One histidine stands out on this target, a phosphoglycerate mutase from Flavobacteriaceae. It directly follows an arginine, forming a pair typical of the family, and it sits in a binding site made mostly of loops rich in charged and polar side chains. The binder is a helical minibinder of 73 residues.

Target sequence: MKKLVLLLSVLMAIACNSDKTESSAEINSEKMTQYYFIRHAEKDTVNAQDKDPLLTEQGIKRAENWAKVFKEIPFDLIYSSDYKRTKSTAQIIADSQKKKVQLYNSKKLNDTDFQENTKGKTVLVIGHSNTNPKFVNYILGQEKYQELSEENHGSLFIVNVSQDSTKSSQVLHIN

Starting binder: QPHFSPEFLREAERAVRRFLRRNPQYPNDEATVRKLLAAFKQWLAQNPGITIDDLQDVEHVATIMRAIIAALQ

The predicted pose of the binder on its target:
């Protein structure tokens, strides 16, 4: 919904009611926790012995495209798992927004520290084809999503946690 | 020559089966599981240092499985 009409309505209904109503709605929206989950971009698979490969040139281009996709979504926090491919994907996006990359605990997805640090914030998480759906399911408290296929680098999970802990999610597929 | 513990072998088989579930372009029958597991055991014997935690790294296992499948062609 375009907020220009709402802003004009605020001016017309101006007094305390419009300001109070708009302020309350913005406070509730700003206190909503929003998570965006993407998988790391394409990794180099030439050496099967390499447990922690770098991004390919194609992977770097994909991460740059993610930075463009998120241009109008300022993240408060950007998280990554502790792999070169996830950190590099996250770093490209973080650089575009002048943010730092933090690590989440891969052994305790959605742990208490993560929940406390992210409450009321807009958060990007770069993870893996298997752990991202699992992480989202933990936030939702239900088994909604299955693991992504190995070829899937374009799925974006969006998870909302409202102030009253009501949760919703959706998935977009961006190639 | 290397002896794998029963727990390690169970995790290796789980890794093969998980790979086939995630990659439906490959047949997912017991004959395929046995063929890939035999090749994977051979690969693991030639690549020491793979731990049980490594076998749970779904994305790395997929890289290994694809290399094995390419070599079996």
């Amino acid at each position: 919904m375009k907020k220009l009409v709402l802003l004009l309505s605020v001016l017309m209904a101006i007094a305390c009611n419009s300001d109070k109503t708009e302020s309350s709605a913005e406070i509730n929206s700003e206190k909503m926790t929003q998570y965006y989950f993407i998988r790391h971009a394409e990794k180099d698979t030439v050496n099967a012995q390499d447990k922690d490969p770098l991004l390919t040139e194609q992977g770097i281009k994909r991460a740059e495209n993610w930075a463009k996709v998120f241009k109008e979504i300022p993240f408060d926090l950007i998280y990554s798992s502790d792999y070169k491919r996830t950190k590099s994907t996250a770093q490209i996006i973080a650089d575009s927004q002048k943010k730092k990359v933090q690590l989440y605990n891969s052994k305790k997805l959605n742990d208490t520290d993560f929940q406390e640090n992210t409450k009321g914030k807009t958060v990007l998480v770069i993870g893996h084809s298997n752990t991202n759906p699992k992480f989202v399911n933990y936030i939702l408290g239900q088994e909604k999503y299955q693991e992504l296929s190995e070829e899937n680098h374009g799925s974006l999970f969006i998870v909302n946690v409202s102030q009253d802990s009501t949760k919703s999610s959706q998935v977009l597929h961006i190639n | 020559q290397p002896h794998f513990s029963p727990e390690f072998l169970r995790e290796a088989e789980r890794a093969v089966r998980r790979f086939l579930r995630r990659n439906p372009q490959y047949p997912n029958d017991e004959a395929t599981v046995r063929k890939l597991l035999a090749a994977f055991k051979q690969w693991l014997a030639q690549n020491p240092g793979i731990t049980i935690d490594d076998l749970q790294d779904v994305e790395h296992v997929a890289t290994i499985m694809r290399a094995i499948i390419a070599a079996l062609q």

All the structures and outcomes here are computed, and none comes from an experiment. Each variant is built on, and compared with, the best design so far, which I call the template. Replacements are always in the binder.

## Variant 1: H60F/T63D

Both positions are in helix 4. H60 hydrogen-bonds to the backbone of target A48 and rests against target K51, while T63 hydrogen-bonds to target K43 and lies against target T45 and A48. Here's the takeaway for H60F/T63D: predicted binding deteriorates.

No reliable pose emerges, so there are no new contacts to read. Phenylalanine cannot supply the histidine's hydrogen bond, which is a possible cause, but this pair alone cannot tell us which replacement is responsible.

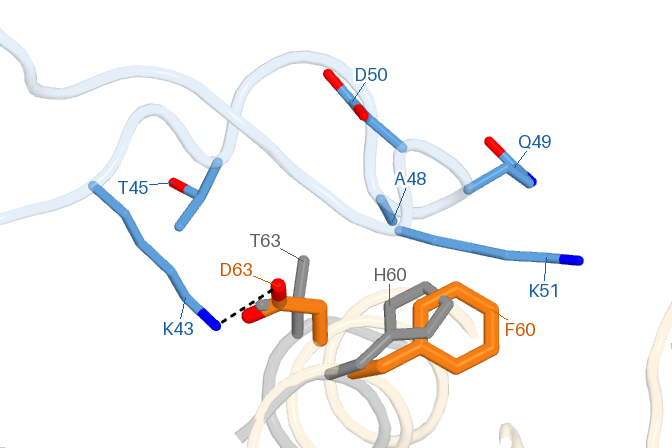
H60F/T63D near target K43, T45, A48 and K51, with old side chains in gray, new ones in orange and target residues in blue. In every panel, a dashed line is a polar contact in that particular model; only those that persist from model to model count as bonds in the text.

## Variant 2: R18Y/E59I

R18, in helix 1, forms a salt bridge with target E147. E59, in helix 4, reaches the histidine from the opening, target H40. It hydrogen-bonds to target H40, H128 and S129 and forms salt bridges with target R39 and R85. In the presence of R18Y/E59I, predicted binding appears greatly diminished.

The model cannot place the binder with confidence. Both replacements remove a charge that had a partner, and isoleucine seems especially ill suited to a pocket of arginines and histidines, though the effects are not separated.

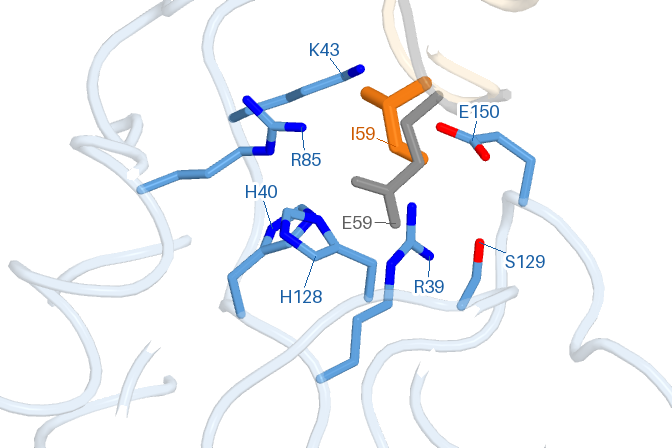
E59I, laid onto the template's pose, among target R39, H40, R85, H128 and S129.

## Variant 3: H60F

This time the only change is to H60, with its hydrogen bond to the target A48 backbone and its contact with target K51. With H60F in place, the binder is predicted to underperform the template by a wide margin.

Again the pose is uncertain, but now one replacement accounts for the loss. Phenylalanine keeps a flat ring while giving up the ring nitrogens, so the position probably needs polarity as well as shape.

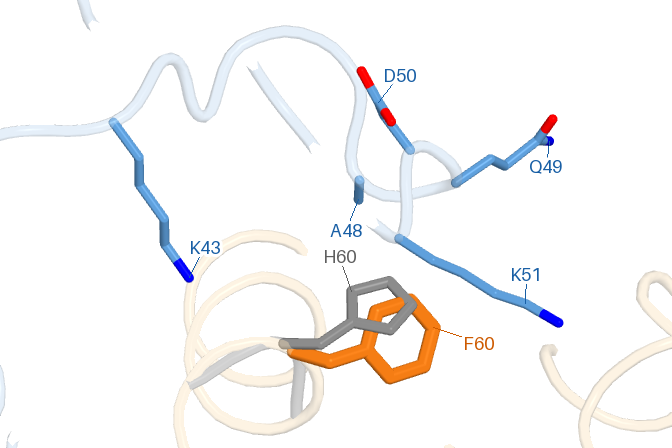
H60F, laid onto the template's pose, beside target A48, Q49, D50 and K51.

## Variant 4: H3R/T63D

H3 lies in a loop near the binder's N-terminus and has no lasting contact with the target. T63 hydrogen-bonds to target K43 and touches target T45 and A48. Following H3R/T63D, the target is expected to be bound far better than by the template.

R3 also makes no lasting contact. D63 stays against target T45 and forms a salt bridge with target K43. Trading a neutral hydrogen bond for a charge pair is the likely explanation, although a contribution from R3 cannot be excluded. Both replacements go into the new template.

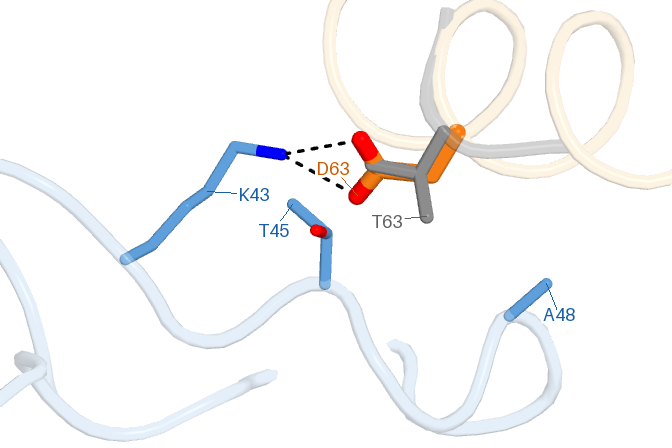
T63D with target K43, T45 and A48.

## Variant 5: N47D/E59Y

Binder N47, in a loop, lies against target Q49 and hydrogen-bonds to it. E59 holds the pocket formed by target R39, H40, R85 and H128. The takeaway for N47D/E59Y is that predicted binding deteriorates sharply.

No dependable pose is found. Tyrosine can hydrogen-bond, but it is bulky and neutral, so it probably cannot stand in for a carboxylate between arginines. What N47D does by itself is unknown.

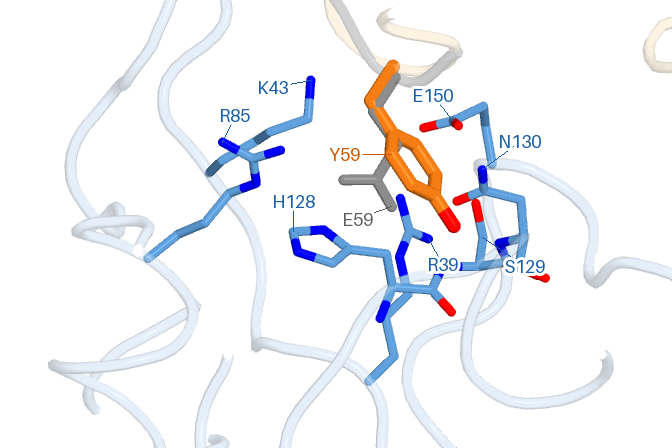
E59Y, laid onto the template's pose, among target R39, R85, H128 and S129.

## Variant 6: D54P/A67P

D54, in helix 3, sits against target K51 and forms a salt bridge with it. A67, in helix 4, only grazes target A48. With these two prolines present, modelled binding appears much weaker.

The binder has no convincing placement. Proline lacks the backbone NH that bonds one helical turn to the preceding one, so either replacement could distort its helix. D54P also removes the partner of target K51.

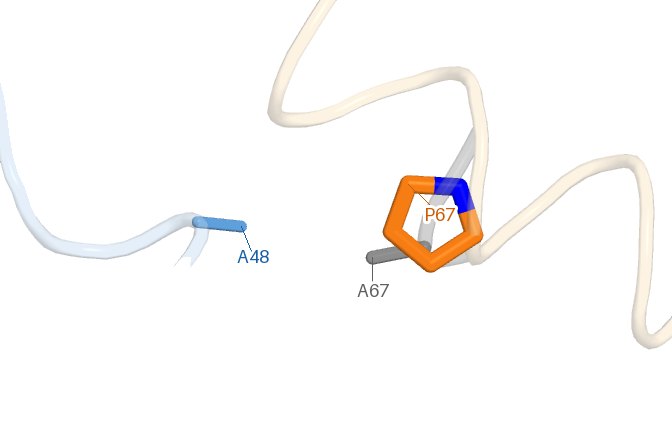
A67P, laid onto the template's pose, next to target A48.

## Variant 7: D63A/R66K

D63 pairs with target K43 and touches target T45. R66, a turn further along helix 4, makes only slight contact with target E150 in this template. With D63A/R66K in place, the binder falls far short of the template in the prediction.

A63 just brushes target T45 and A48, while K66 forms a salt bridge with target E151. Losing the charge pair with target K43 plausibly costs more than the new one returns, but the two changes are confounded here.

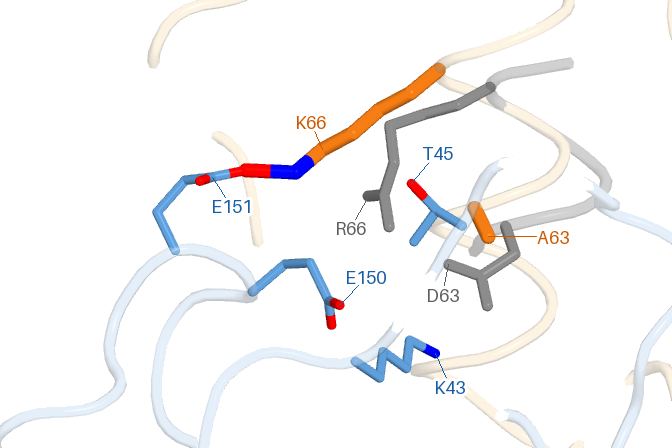
D63A/R66K with target K43, T45, E150 and E151.

## Variant 8: E59D/R66E

E59 bridges target R39 and R85 and hydrogen-bonds within their pocket, while R66 skims target E150. Following E59D/R66E, the target is predicted to be bound far worse than by the template.

The pose is unresolved, and there are two suspects. Aspartate keeps the charge but is one methylene shorter, so it may not reach the arginines. E66 would also put a negative charge near target E150 and E151.

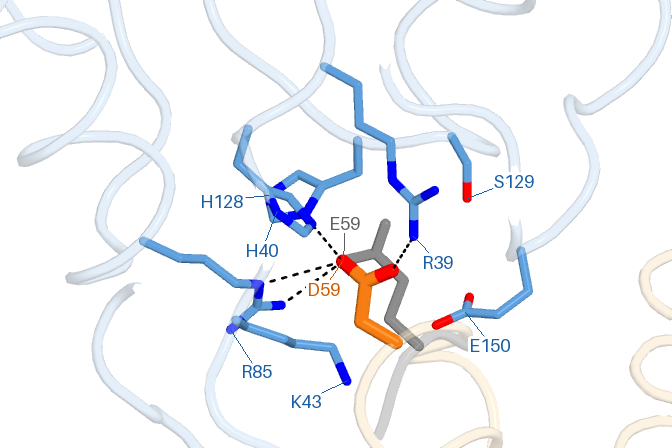
E59D among target R39, H40, R85, H128 and S129.

## Variant 9: D53G/D63N

D53, in helix 3, has only a marginal contact with target K107. D63 makes the salt bridge to target K43. Here the takeaway is a steep drop in predicted binding.

The model settles on no trustworthy pose. Asparagine has nearly the shape of aspartate without its charge, which would weaken the pairing with lysine. Glycine may also loosen helix 3, so the loss cannot be assigned to D63N alone.

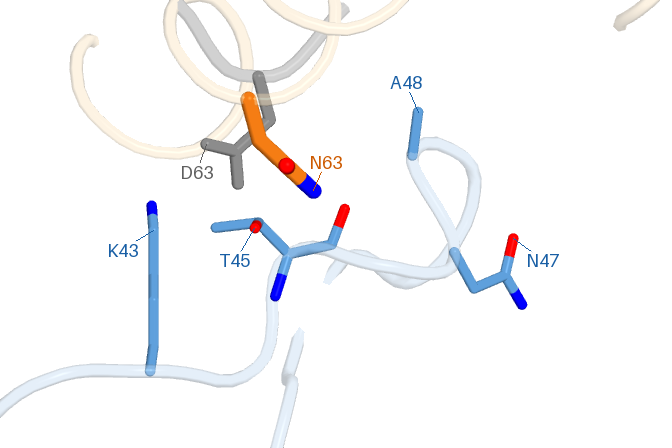
D63N near target K43, T45 and A48.

## Variant 10: R66K

The single change is to R66, which scarcely reaches target E150. In the presence of R66K, predicted binding appears enhanced.

K66 forms a salt bridge with target E151. D63 now lies close to target E150, a like-charge approach that is apparently tolerated. The charge at position 66 is unchanged, so the shorter lysine probably just places it better. This result also points to D63A as the cause of the loss in variant 7. R66K joins the template.

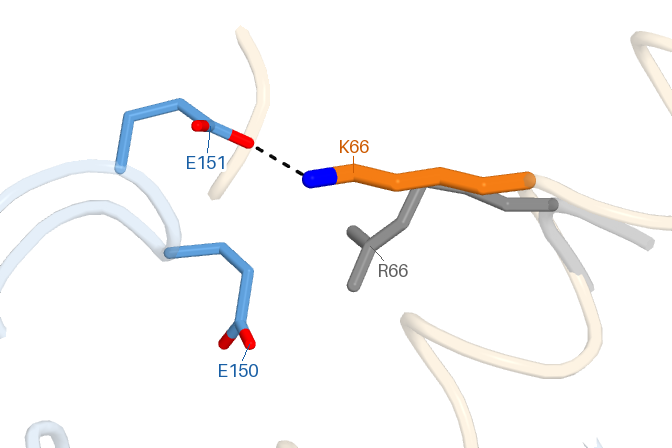
R66K with target E150 and E151.

## Variant 11: H60F

This replacement returns on a template that now carries R3, D63 and K66. H60 still hydrogen-bonds to the target A48 backbone and leans on target K51. With H60F in place, the binder is computed to underperform the template.

This time there is a pose to inspect. F60 lies against target Q49 and K51, and the hydrogen bond is gone. Binder D63 trades its contact with target T45 for one with target A48, and binder I64 settles against target A48 and Q49. The added packing apparently does not make up for the missing polar contact.

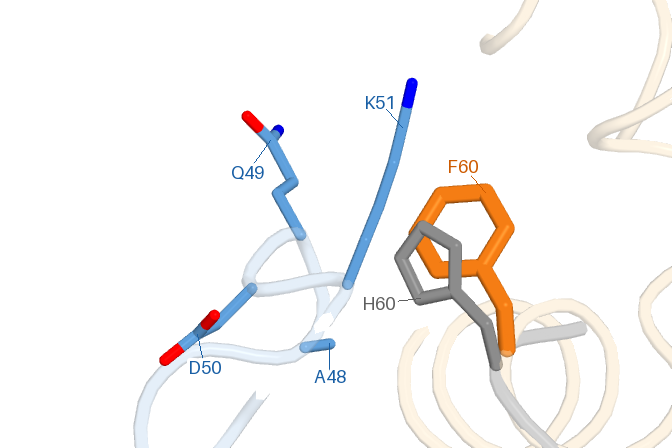
H60F with target A48, Q49, D50 and K51.

## Variant 12: H60P

The residue replaced is again H60, which links helix 4 to target A48 and K51. Following H60P, the target is expected to be bound much worse than by the template.

No credible pose results. Like phenylalanine, proline has no side-chain group that can hydrogen-bond to the target backbone, and it may also disturb the helix right beside binder E59.

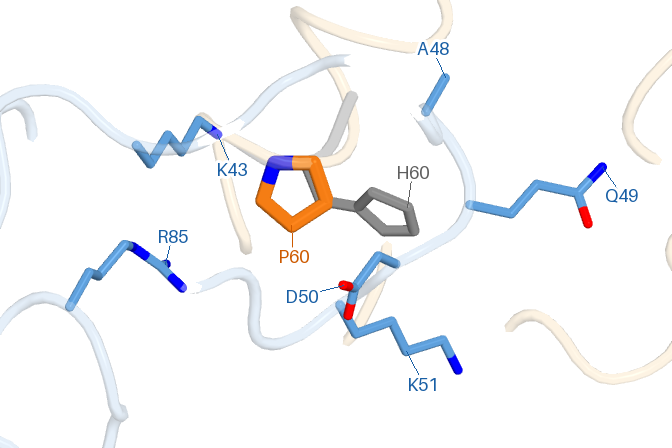
H60P near target A48, Q49, D50 and K51.

## Variant 13: D63E

D63 pairs with target K43, touches target T45 and sits near the like charge of target E150. The takeaway for D63E: predicted binding deteriorates severely.

The binder's position becomes uncertain. Since the charge is the same, length is the likely problem. The extra methylene may carry the carboxylate past target K43 or too close to target E150.

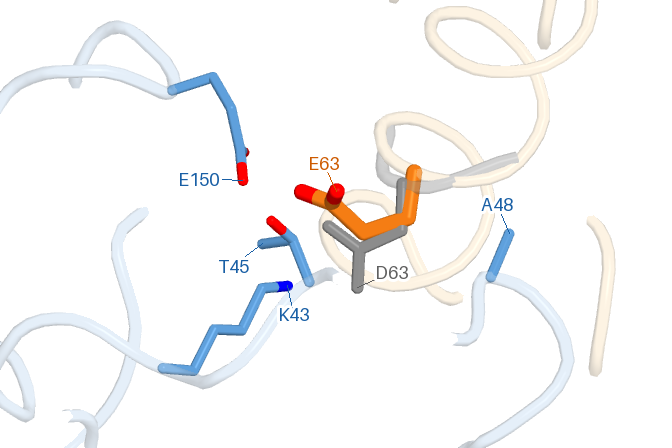
D63E with target K43, T45, A48 and E150.

## Variant 14: N23T/E59R

N23, in the loop after helix 1, lightly brushes target E150 and E151. E59 supplies the negative charge between target R39 and R85. In the presence of N23T/E59R, computed binding appears heavily diminished.

There is no reliable pose. An arginine directed at other arginines should be repelled, making E59R the likelier cause, although N23T is never tested alone.

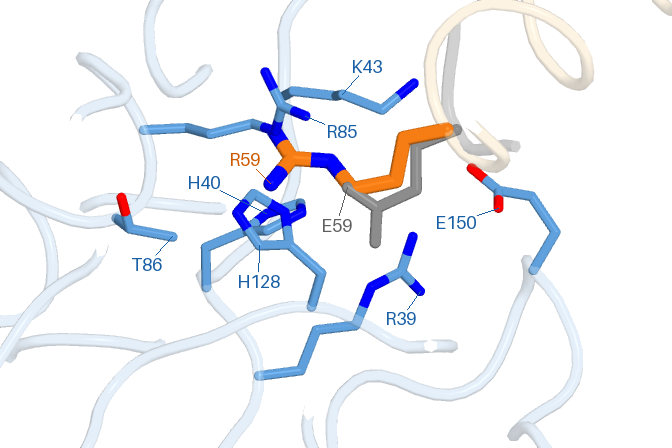
E59R, laid onto the template's pose, among target R39, H40, R85 and H128.

## Variant 15: I64F

I64, in helix 4, is only just in contact with target A48. With I64F in place, the binder is predicted to trail the template by a long way.

F64 does pack against target A48, so the contacts do not explain the loss. The larger ring might disturb the binder's own helix packing, but that is a guess.

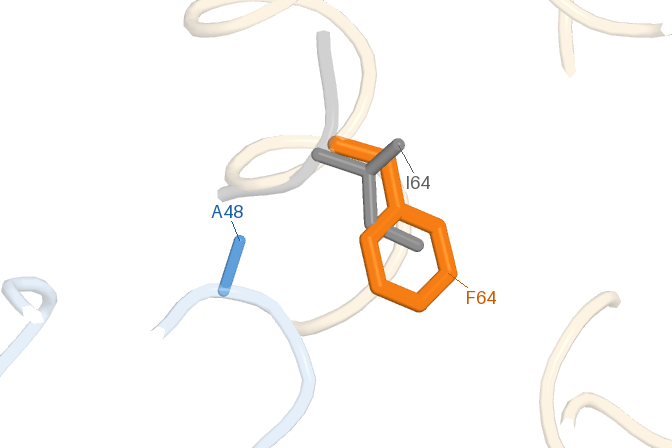
I64F beside target A48.

## Variant 16: V58P

V58 sits at the beginning of helix 4 and rests on target N130. Following V58P, the target is predicted to be bound better than by the template.

P58 keeps the contact with target N130. The only addition is a like-charge approach between binder R22 and target R39, which would not explain a gain. Proline often suits the start of a helix, where no backbone NH is needed for helical bonding, and it may steady the neighbouring E59. V58P is kept.

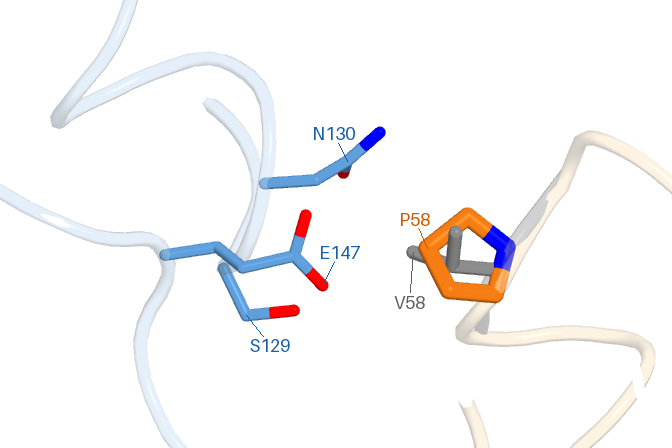
V58P with target S129, N130 and E147.

## What this target wants from a binder

The best design overall is variant 16, which carries H3R/V58P/T63D/R66K. It is predicted to bind far better than the starting design, and its interface is modelled with confidence.

Final binder: QPRFSPEFLREAERAVRRFLRRNPQYPNDEATVRKLLAAFKQWLAQNPGITIDDLQDPEHVADIMKAIIAALQ

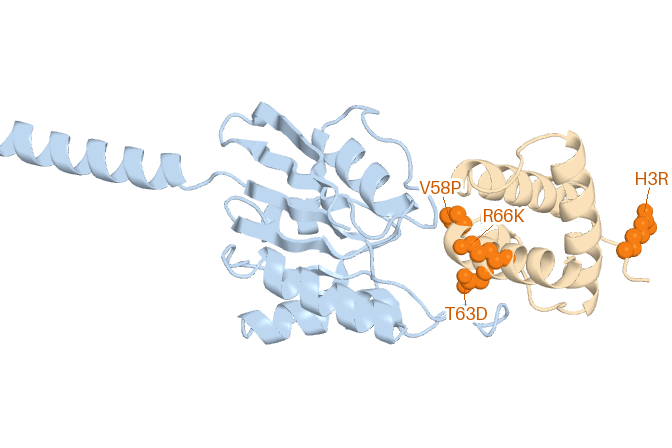
The final complex, with the target in pale blue, the binder in pale orange and the side chains that differ from the start as orange spheres.

The predictions favor a polar interface centred on binder helix 4. Position 59 looks best as glutamate, reaching target R39, H40, R85, H128 and S129. Every variant that changes it fares far worse, though each also carries a second replacement. At position 60 the predictions favor histidine, which hydrogen-bonds to the target A48 backbone. They also favor aspartate at 63 for target K43, lysine at 66 for target E151, and proline at 58 against target N130.

Around this core, binder R18 and R22 pair with target E147, and R22 also with target E150. Binder W43 and N47 meet target Q49, and binder D54 pairs with target K51. These contacts persist in the final model, but none of those positions is tested alone.

The predictions argue against removing or reversing paired charges, replacing H60 with a nonpolar residue, and putting a bulky ring at 64. Proline is favored only at the start of helix 4, while the variants with it at 60, or at 54 and 67 together, fare badly. Even replacements that keep the charge need care, since lysine is predicted to beat arginine at 66 and glutamate to do far worse than aspartate at 63.